# Minibinder variants against a YNCE-like beta-propeller protein

The target was a YNCE-like beta-propeller domain-containing protein from Gemmatimonas.

Target sequence: MIPAFRISAGAIASALTIGAIALPAQQAAHAGHGAASVAAQAPAGPGVYELASDGKGSLFVAFAGSRDKPGGGLITYDAATLKEKKRVELGSSAPYGMGINSKTGILYTTNTRAGNITAIEAASGKIVATITDPTEANAHLFRVLVDEASNTVYASVTGGRIWVIDGKTNTLTRVLENIGATTIGLALDPASNQLYAANMGHNQVAVIDLKSGRVTRRISTDGKRSSMLALDAATSRLFVSNQESGDVSVIDLKENKVIKTIPTGGGALGMSYVPQHGRVYVANRQAGTVSIIDAKTLDKVADVPVAGYPNTVFVDAKGDVFVTSKLKTAKDAQPAGDLVVRMSAPTLVP

Starting binder sequence: GEEERRAALRLLAAVRKALNKIDQDNDHELAFMFYLLALRGIVRELGDEEARRLTDRAFAAFRAYEKTLSKKDEEALKRAMERLIRRVRERLQ

The two are predicted to dock like this:
């Protein structure tokens, strides 16, 4: 008889699904490209995931590489035209995550394969630091989050840890332990000193008090493959993307419970919340769409087709929407790499 | 119980499948990484010291593969993983 497991069959099955989601996305076919609302698109490097904006007309896209083109890096674009301005090579480091402190002009890439973070001066492309934890040989970093006001950088380690980095010195100052399983998405409320982490392995959000560095609450998402987070701090609502169930959970952080589940589309992953518009944007990888959710009514108000398998959506301060999207195969034969897409901002009149 | 054992056996099969395709693209490498993390969790629950040592060797081999992406290190990873999978399978029976 196998000894009593503390890990349930459901948790083990969740891990299987996480791996399967990564695999089917490469094999799934989509019926052509969604172009009706696309304002511009450009080739990006192979293996795109995250993007960021300086709010000053530049868009940054990280690419992790592929087997055909194993070099990863960072591309800087003119945000309006998507014309490439600069490229930084990062070798086989596999930069999946990225963020920027727009006040310092420093970009941070989470180099998942290399197990470190690269700090890059955005204007020059100069690498100014490489940040590592010498005690953790297999730090598979994924999501990076920058608190610009404190100049603090947070990075999720999929093994259930969070790195805390002082952006002034670009040094690792804390490692938060025991966060959960397959820890990916992060959101921060600096006013309440709370950090939120999505534990994809448990379909759970960990709530972390940053002063103690401890998880104080764990909230089930009621979804499957809960991955990325978007926070509406003003209403104390946390949006959680659920890749397998194809929906977004809305957690009331005051009541510690899911108050709504919003169907968006298969492979719901990257999200961006724009307080100025009261909207949450959700990339639906398998559905090939970006959903728009009204953050007040909690209704899905649009689905916008996007070519390929959209991973990440970012909305800048002007309301321009940017999407990274993986192509199905090399024989999709568009650009030499994956895509970055700029969608039209909604024209909203009160 | 039996449900956990069956799920763990399915994970072992999934780990091997992703590993056999690890050189094809980064998504198979990511899938393998997630499966290996889950397998480490199972090994910790088993409390088997041999499986724990084999897990440490598998992670070291994966780290070496990640640095080079070479066929040599891929084959070393496969050998380390086969030993780990076999040991865990034995303990699940």
């Amino acid at each position: 008889m196998i000894p009593a497991f503390r890990i349930s069959a459901g948790a083990i099955a969740s891990a299987l699904t996480i791996g399967a989601i990564a695999l089917p996305a490469q094999q799934a076919a989509h019926a052509g490209h969604g172009a009706a609302s696309v304002a511009a698109q450009a080739p990006a490097g192979p293996g795109v995931y995250e993007l960021a904006s300086d709010g000053k007309g530049s868009l940054f896209v990280a690419f992790a590489g592929s087997r055909d083109k194993p070099g990863g890096g960072l591309i800087t674009y003119d945000a309006a035209t998507l014309k490439e301005k600069k490229r930084v090579e990062l070798g086989s480091s596999a930069p999946y995550g990225m963020g920027i402190n727009s006040k310092t002009g420093i970009l941070y890439t989470t180099n998942t394969r290399a197990g470190n973070i690269t700090a890059i001066e955005a204007a020059s492309g100069k690498i100014v630091a490489t940040i590592t934890d010498p005690t953790e040989a297999n730090a598979h970093l994924f999501r990076v989050l920058v608190d610009e006001a404190s100049n603090t950088v947070y990075a999720s380690v999929t093994g259930g840890r969070i790195w805390v980095i002082d952006g002034k010195t670009n040094t690792l100052t804390r490692v938060l332990e025991n966060i959960g399983a397959t820890t990916i998405g992060l959101a921060l409320d600096p006013a309440s000193n709370q950090l939120y982490a999505a534990n994809m392995g448990h379909n759970q959000v960990a709530v972390i008090d940053l002063k103690s560095g401890r998880v104080t609450r764990r909230i089930s998402t009621d979804g499957k493959r809960s991955s990325m987070l978007a926070l509406d701090a003003a209403t104390s609502r946390l949006f959680v993307s659920n890749q397998e169930s194809g929906d977004v959970s809305v957690i009331d952080l005051k009541e510690n419970k899911v108050i709504k589940t919003i169907p968006t589309g298969g492979g719901a992953l990257g999200m961006s919340y724009v307080p100025q518009h009261g909207r949450v944007y959700v990339a639906n990888r398998q559905a090939g769409t970006v959903s728009i959710i009204d953050a007040k009514t909690l209704d899905k108000v649009a689905d916008v087709p996007v070519a390929g398998y959209p991973n990440t959506v970012f909305v800048d301060a002007k309301g321009d929407v940017f999407v990274t999207s993986k192509l199905k195969t090399a024989k999709d034969a568009q650009p030499a790499g994956d895509l970055v897409v700029r969608m039209s901002a909604p024209t909203l009149v009160p | 119980g039996e449900e956990e054992r069956r799920a763990a056996l399915r994970l072992l099969a999934a780990v091997r499948k992703a590993l056999n395709k690890i050189d094809q693209d980064n998504d198979h490498e990511l899938a393998f990484m997630f499966y290996l993390l889950a397998l480490r969790g199972i090994v910790r629950e088993l409390g088997d010291e041999e499986a724990r040592r084999l897990t440490d060797r598998a992670f070291a081999a994966f780290r070496a593969y990640e640095k080079t992406l070479s066929k040599k290190d891929e084959e070393a990873l496969k050998r380390a993983m086969e030993r780990l999978i076999r040991r865990v399978r034995e303990r699940l029976q």

All structures and changes in binding were computed predictions, and none was checked by experiment.

## 1. Binder positions 25 and 27

The predicted outcome of mutating aspartate 25 to histidine and aspartate 27 to tyrosine was a large loss of binding relative to the reference (the best design so far, initially the starting binder). Binder Asp27 had formed salt bridges with target Arg285 and Lys326 and a hydrogen bond with target Tyr49, whereas Asp25 had only grazed target Arg67. The variant could not be placed reliably on the target. Losing the charge at position 27 was the likelier cause, although the mutations were not separated.

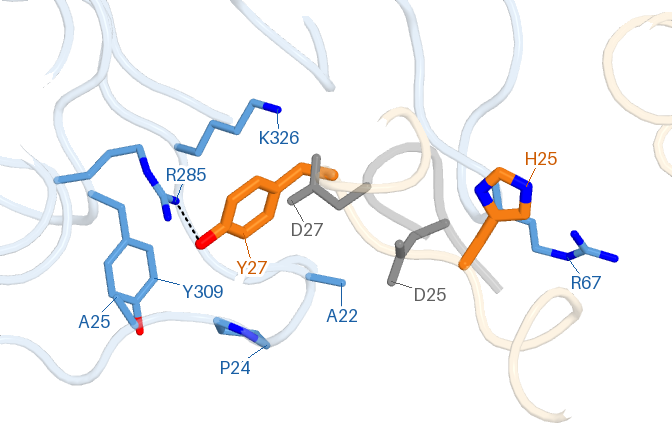
Aspartate 25 to histidine and aspartate 27 to tyrosine (old side chains gray, new orange), with target Arg67, Arg285 and Lys326 in blue. The close-ups each come from a single predicted structure, whose polar contacts are dashed; the text goes by what most predictions agree on, which may be fewer bonds.

## 2. Binder position 30

With leucine 30 changed to glutamate, predicted binding was severely impaired. Binder Leu30 had nestled against target Tyr49, Tyr96 and Phe142, and no dependable complex emerged without it. This aromatic patch probably suited a hydrocarbon side chain much better than a carboxylate, which is costly to remove from water.

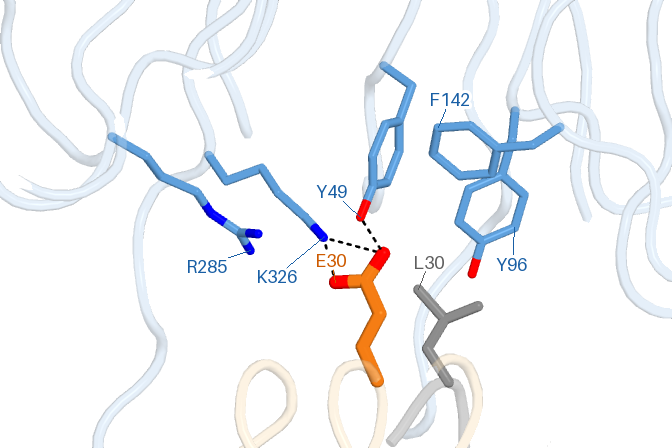
Leucine 30 to glutamate, with target Tyr49, Tyr96 and Phe142.

## 3. Binder positions 4 and 5

On mutating glutamate 4 to tryptophan and arginine 5 to phenylalanine, the target was expected to be held more weakly. Binder Glu4 had rested against target Phe5, Ser8 and Ala9, and Arg5 had brushed target Ile2. Neither aromatic replacement found a lasting partner, and binder Glu45, Leu46 and Phe59 also lost contacts. The added bulk may have unsettled the target's N-terminal segment.

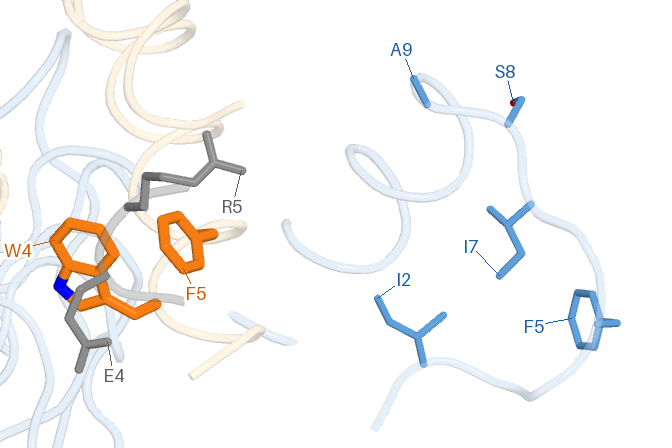
Glutamate 4 to tryptophan and arginine 5 to phenylalanine, with target Ile2, Phe5, Ser8 and Ala9.

## 4. Binder positions 63 and 66

With arginine 63 changed to phenylalanine and glutamate 66 to glutamine, the modelled interaction suffered. In the binder's third helix, Arg63 had hydrogen-bonded to the backbone of target Ala137, and Glu66 to target His140. Phe63 instead leaned on target Asn138, while Gln66 kept only the contact with target Arg113. The missing hydrogen bonds plausibly explained the decline, but neither mutation could be blamed individually.

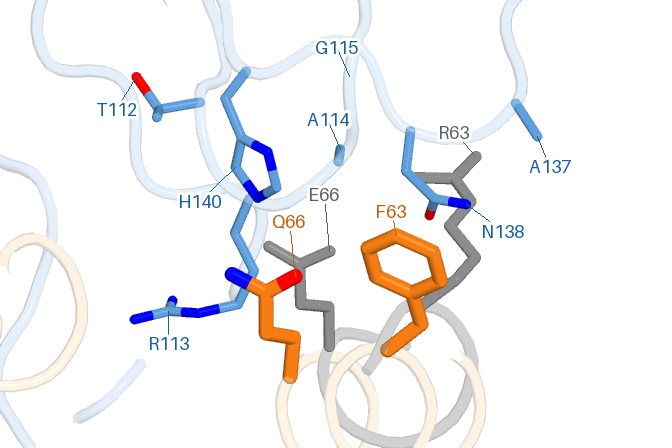
Arginine 63 to phenylalanine and glutamate 66 to glutamine, with target Arg113, Ala137, Asn138 and His140.

## 5. Binder position 28

Mutating histidine 28 to leucine resulted in a predicted loss of binding. His28, in the binder's second helix, had lain against target Leu23, but leucine made no persistent contact despite being more hydrophobic. Nearby, binder Asn26 lost its hydrogen bond to target Arg113, suggesting that part of the cost was indirect.

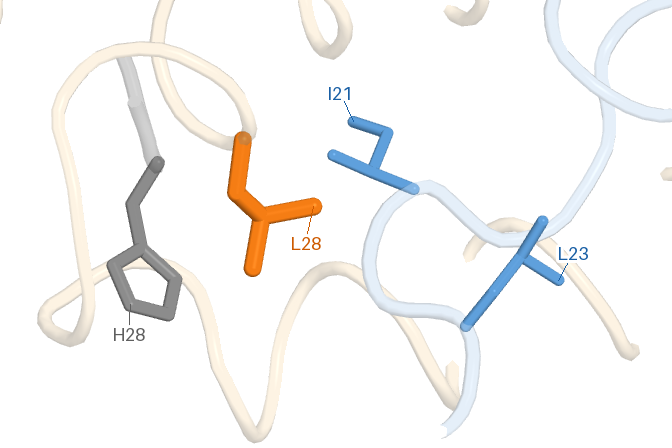
Histidine 28 to leucine, with target Ile21 and Leu23.

## 6. Binder position 62

With phenylalanine 62 changed to leucine, computed binding improved, and this design replaced the starting binder as the reference. Binder Phe62 had pressed against target His140 from the third helix, whereas Leu62 scarcely reached it. The smaller side chain may have eased crowding, but the contacts alone did not explain the gain.

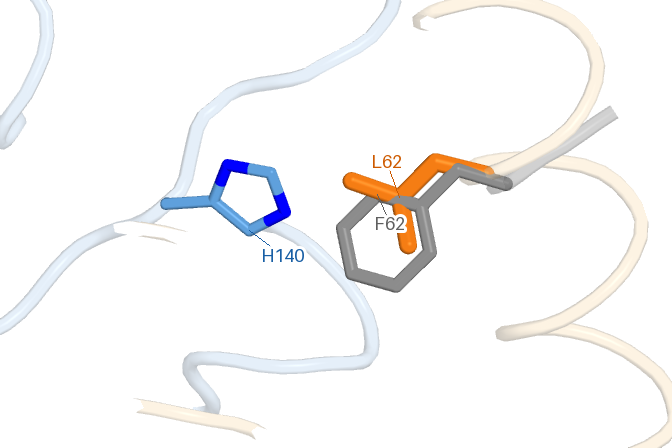
Phenylalanine 62 to leucine, with target His140.

## 7. Binder positions 34 and 69

A design combining phenylalanine 34 to alanine with leucine 69 to isoleucine was predicted to hold the target far more weakly. Binder Phe34 had reached from the second helix to target Ile18, Ile21, Thr158, Thr182 and Met200, while Leu69, in a binder loop, had touched target Arg113. The variant had no well-defined position on the target. Alanine presumably could not cover the largely nonpolar surface beneath the ring, though isoleucine may also have contributed.

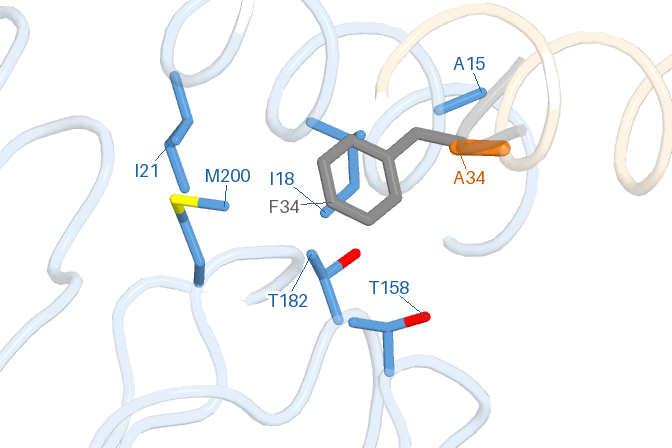
Phenylalanine 34 to alanine, with target Ile18, Ile21, Thr158, Thr182 and Met200.

## 8. Binder positions 25 and 27

When aspartate 25 was mutated to leucine and aspartate 27 to alanine, the predicted interaction suffered greatly. No trustworthy arrangement of the complex was obtained. In the reference, binder Asp25 made only glancing contact with target Arg67, while Asp27 paired with target Arg285 and Lys326. Together with design 1, this suggested that these basic residues needed an acidic partner, although position 25 changed both times.

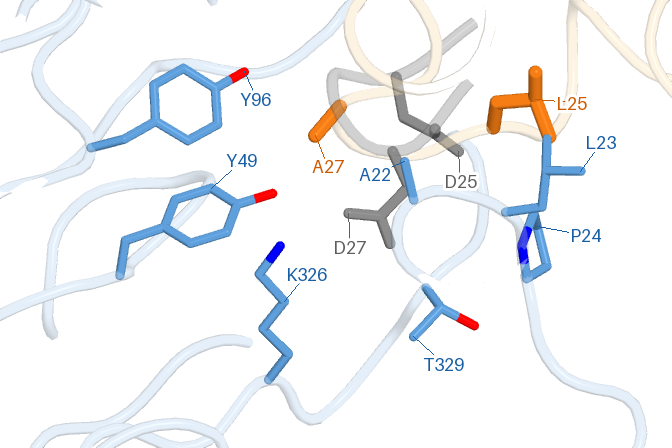
Aspartate 25 to leucine and aspartate 27 to alanine, with target Tyr49, Tyr96 and Lys326.

## 9. Binder positions 26 and 60

The outcome of mutating asparagine 26 to histidine and alanine 60 to glutamine was no real change in predicted binding, so the reference was kept. Binder Asn26 had hydrogen-bonded to target Arg113 and the backbone of target Ala64 and Gly65. His26 bonded to target Thr112 and Arg113 and lay against target Tyr49, Ala64 and Ala94, apparently an even trade. Binder position 60 had no consistent target contact with either side chain.

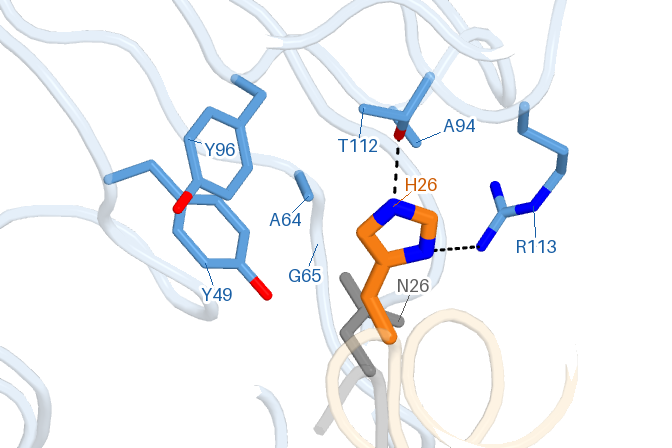
Asparagine 26 to histidine, with target Tyr49, Ala64, Gly65, Thr112 and Arg113.

## 10. Binder positions 4 and 66

With glutamate 4 changed to glutamine and glutamate 66 to proline, modelled binding was greatly impaired. Binder Glu4 had touched target Ala9 and Ile12, while Glu66 had contacted target Arg113 and hydrogen-bonded to target His140. The new complex was too uncertain for contacts to be assigned. Proline lacks the backbone amide hydrogen that helices rely on and may have distorted the third helix, but its effect was not isolated.

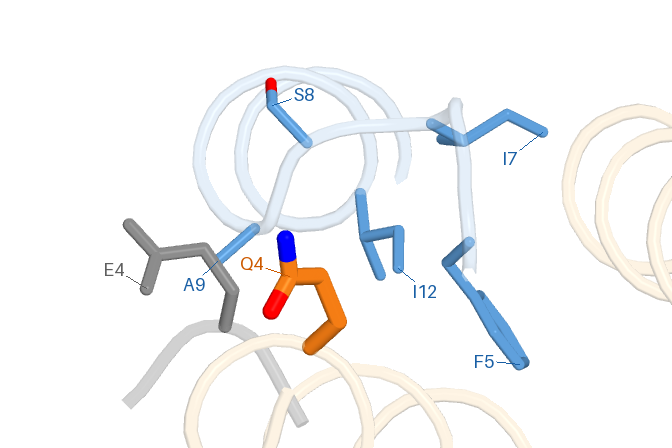
Glutamate 4 to glutamine, with target Phe5, Ala9 and Ile12.

## 11. Binder positions 23 and 34

After mutation of aspartate 23 to alanine and phenylalanine 34 to alanine, the target was expected to be held more weakly. Binder position 23 exchanged a backbone hydrogen bond with target Arg67 for simple contact, and Ala34 retained only a faint touch on target Thr182. The binder shifted, and its Asn26 changed hydrogen-bonding partners. As in design 7, the result pointed to the Phe34 ring as an anchor, again with a second mutation present.

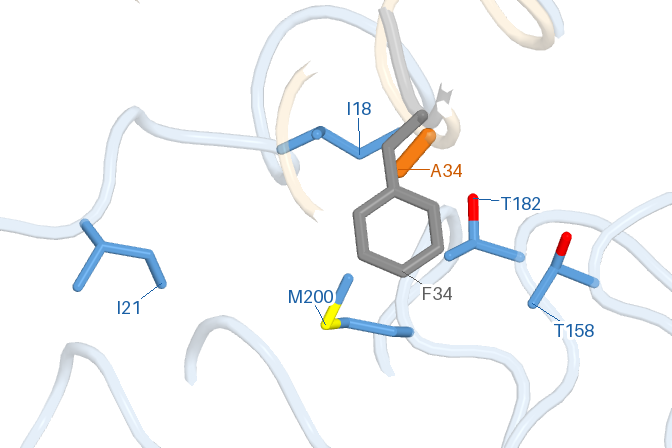
Phenylalanine 34 to alanine, with target Thr158, Thr182 and Met200.

## 12. Binder positions 35, 37 and 63

With tyrosine 35 changed to arginine, leucine 37 to tyrosine and arginine 63 to lysine, the computed interaction benefited, and all three mutations entered the reference. Binder Leu37 had contacted only target Thr158. Tyr37 lay against target His140, Thr158 and Gly159 and hydrogen-bonded to His140 and the backbone of target Asn138.

In contrast, binder Arg35 gave up the tyrosine's contacts with target Ala15, Leu16 and Gly19. Binder Lys63 kept the hydrogen bond to the backbone of target Ala137 but lost those to Arg113 and Ala114. Tyr37, offering both a ring and a hydroxyl to these partly polar target loops, was a plausible source of the gain, although no design tested it alone.

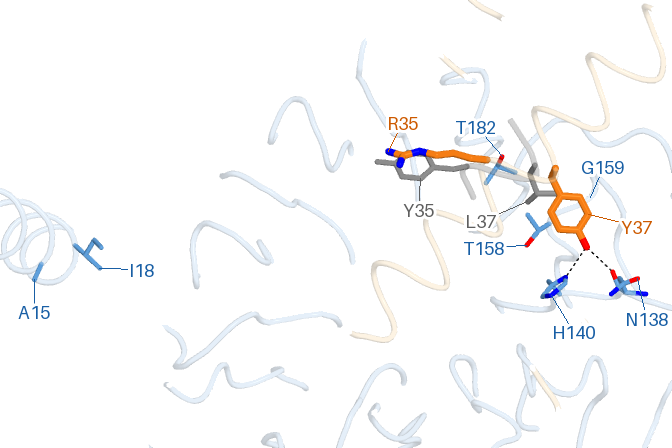
Leucine 37 to tyrosine and tyrosine 35 to arginine, with target Ala15, Asn138, His140, Thr158 and Gly159.

## 13. Binder positions 30 and 69

Mutating leucine 30 to glutamate and leucine 69 to phenylalanine produced a large predicted loss of binding. Binder Leu30 had sat against target Tyr96 and Phe142. Glu30 left Phe142, hydrogen-bonded to target Tyr49 and Tyr96 and formed a salt bridge with target Lys326, while binder position 69 moved from target Arg113 to Arg67. The binder was displaced, and its Tyr37 lost the hydrogen bond to target His140. Given design 2, the new polar bonds probably did not repay the cost of placing a charge in the aromatic patch.

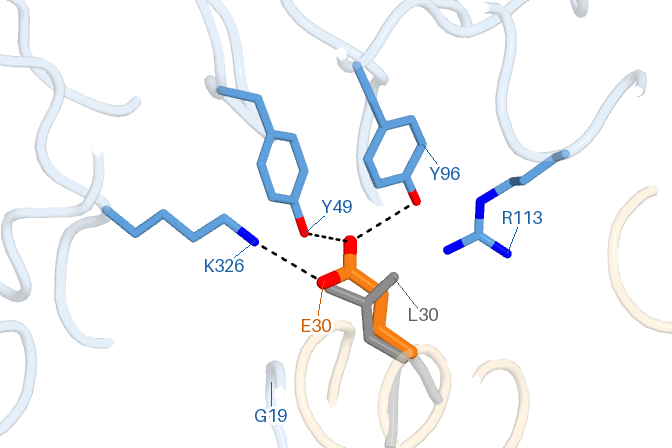
Leucine 30 to glutamate, with the old binder superimposed on the new pose and target Tyr49, Tyr96 and Lys326 drawn.

## 14. Binder positions 38 and 63

With alanine 38 changed to aspartate and lysine 63 to arginine, predicted binding improved, and this design became the reference. Binder Ala38 had made no stable contact, whereas Asp38 hydrogen-bonded to target Thr182 and formed a salt bridge with target Arg225. At binder position 63, the restored arginine bonded to the backbone of target Arg113 instead of Ala137. The binder shifted, losing hydrogen bonds to target Tyr96 and Asn138. The new charge pair may have outweighed these losses, but the two mutations were assessed only together.

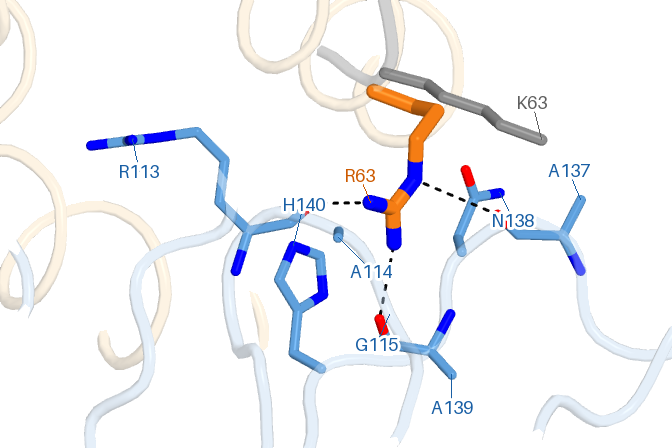
Lysine 63 to arginine, with target Arg113, Ala114 and Ala137.

## Final design and target preferences

Design 14 ranked highest, with predicted binding far better than that of the starting binder. Its net mutations were tyrosine 35 to arginine, leucine 37 to tyrosine, alanine 38 to aspartate and phenylalanine 62 to leucine.

Final binder sequence: GEEERRAALRLLAAVRKALNKIDQDNDHELAFMFRLYDLRGIVRELGDEEARRLTDRAFAALRAYEKTLSKKDEEALKRAMERLIRRVRERLQ

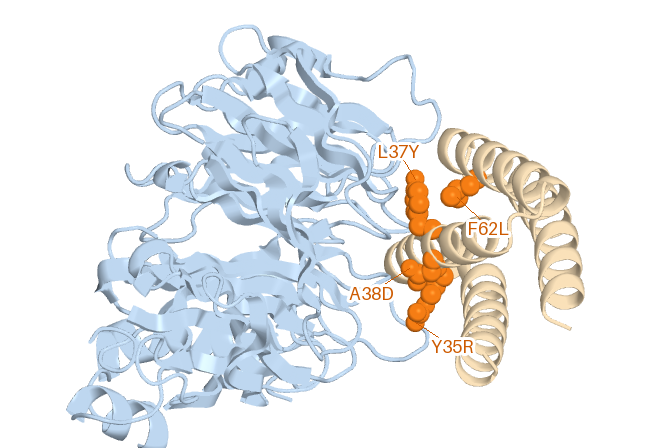
The final complex, with the target in pale blue, the binder in pale orange and the side chains that differ from the start as orange spheres.

The predictions favored an interface carried by the binder's second helix. At its center were two hydrophobic side chains: Leu30 against target Tyr96 and Phe142, and Phe34 against target Phe142, Thr158, Thr182, Ile184 and Met200. Acidic binder residues flanked them, with Asp27 facing target Arg285 and Lys326, Glu29 facing target Arg113, and Asp38 facing target Arg225. Binder Tyr37, Arg63 and Glu66 supplied hydrogen bonds to the target loops around Arg113 and His140. Leucine was preferred to phenylalanine at binder position 62, and position 26 appeared to accept asparagine or histidine.

Most of these preferences were inferred from combined mutations, and that for Glu29 from contacts alone. Binder Arg35 ended near the like charge of target Arg225, so its retention was no evidence of a benefit. The predictions argued against glutamate at binder position 30 and leucine at 28, and against designs that removed the acid at 27 or the ring at 34, put aromatics at 4 and 5, or replaced Glu66 with glutamine or proline.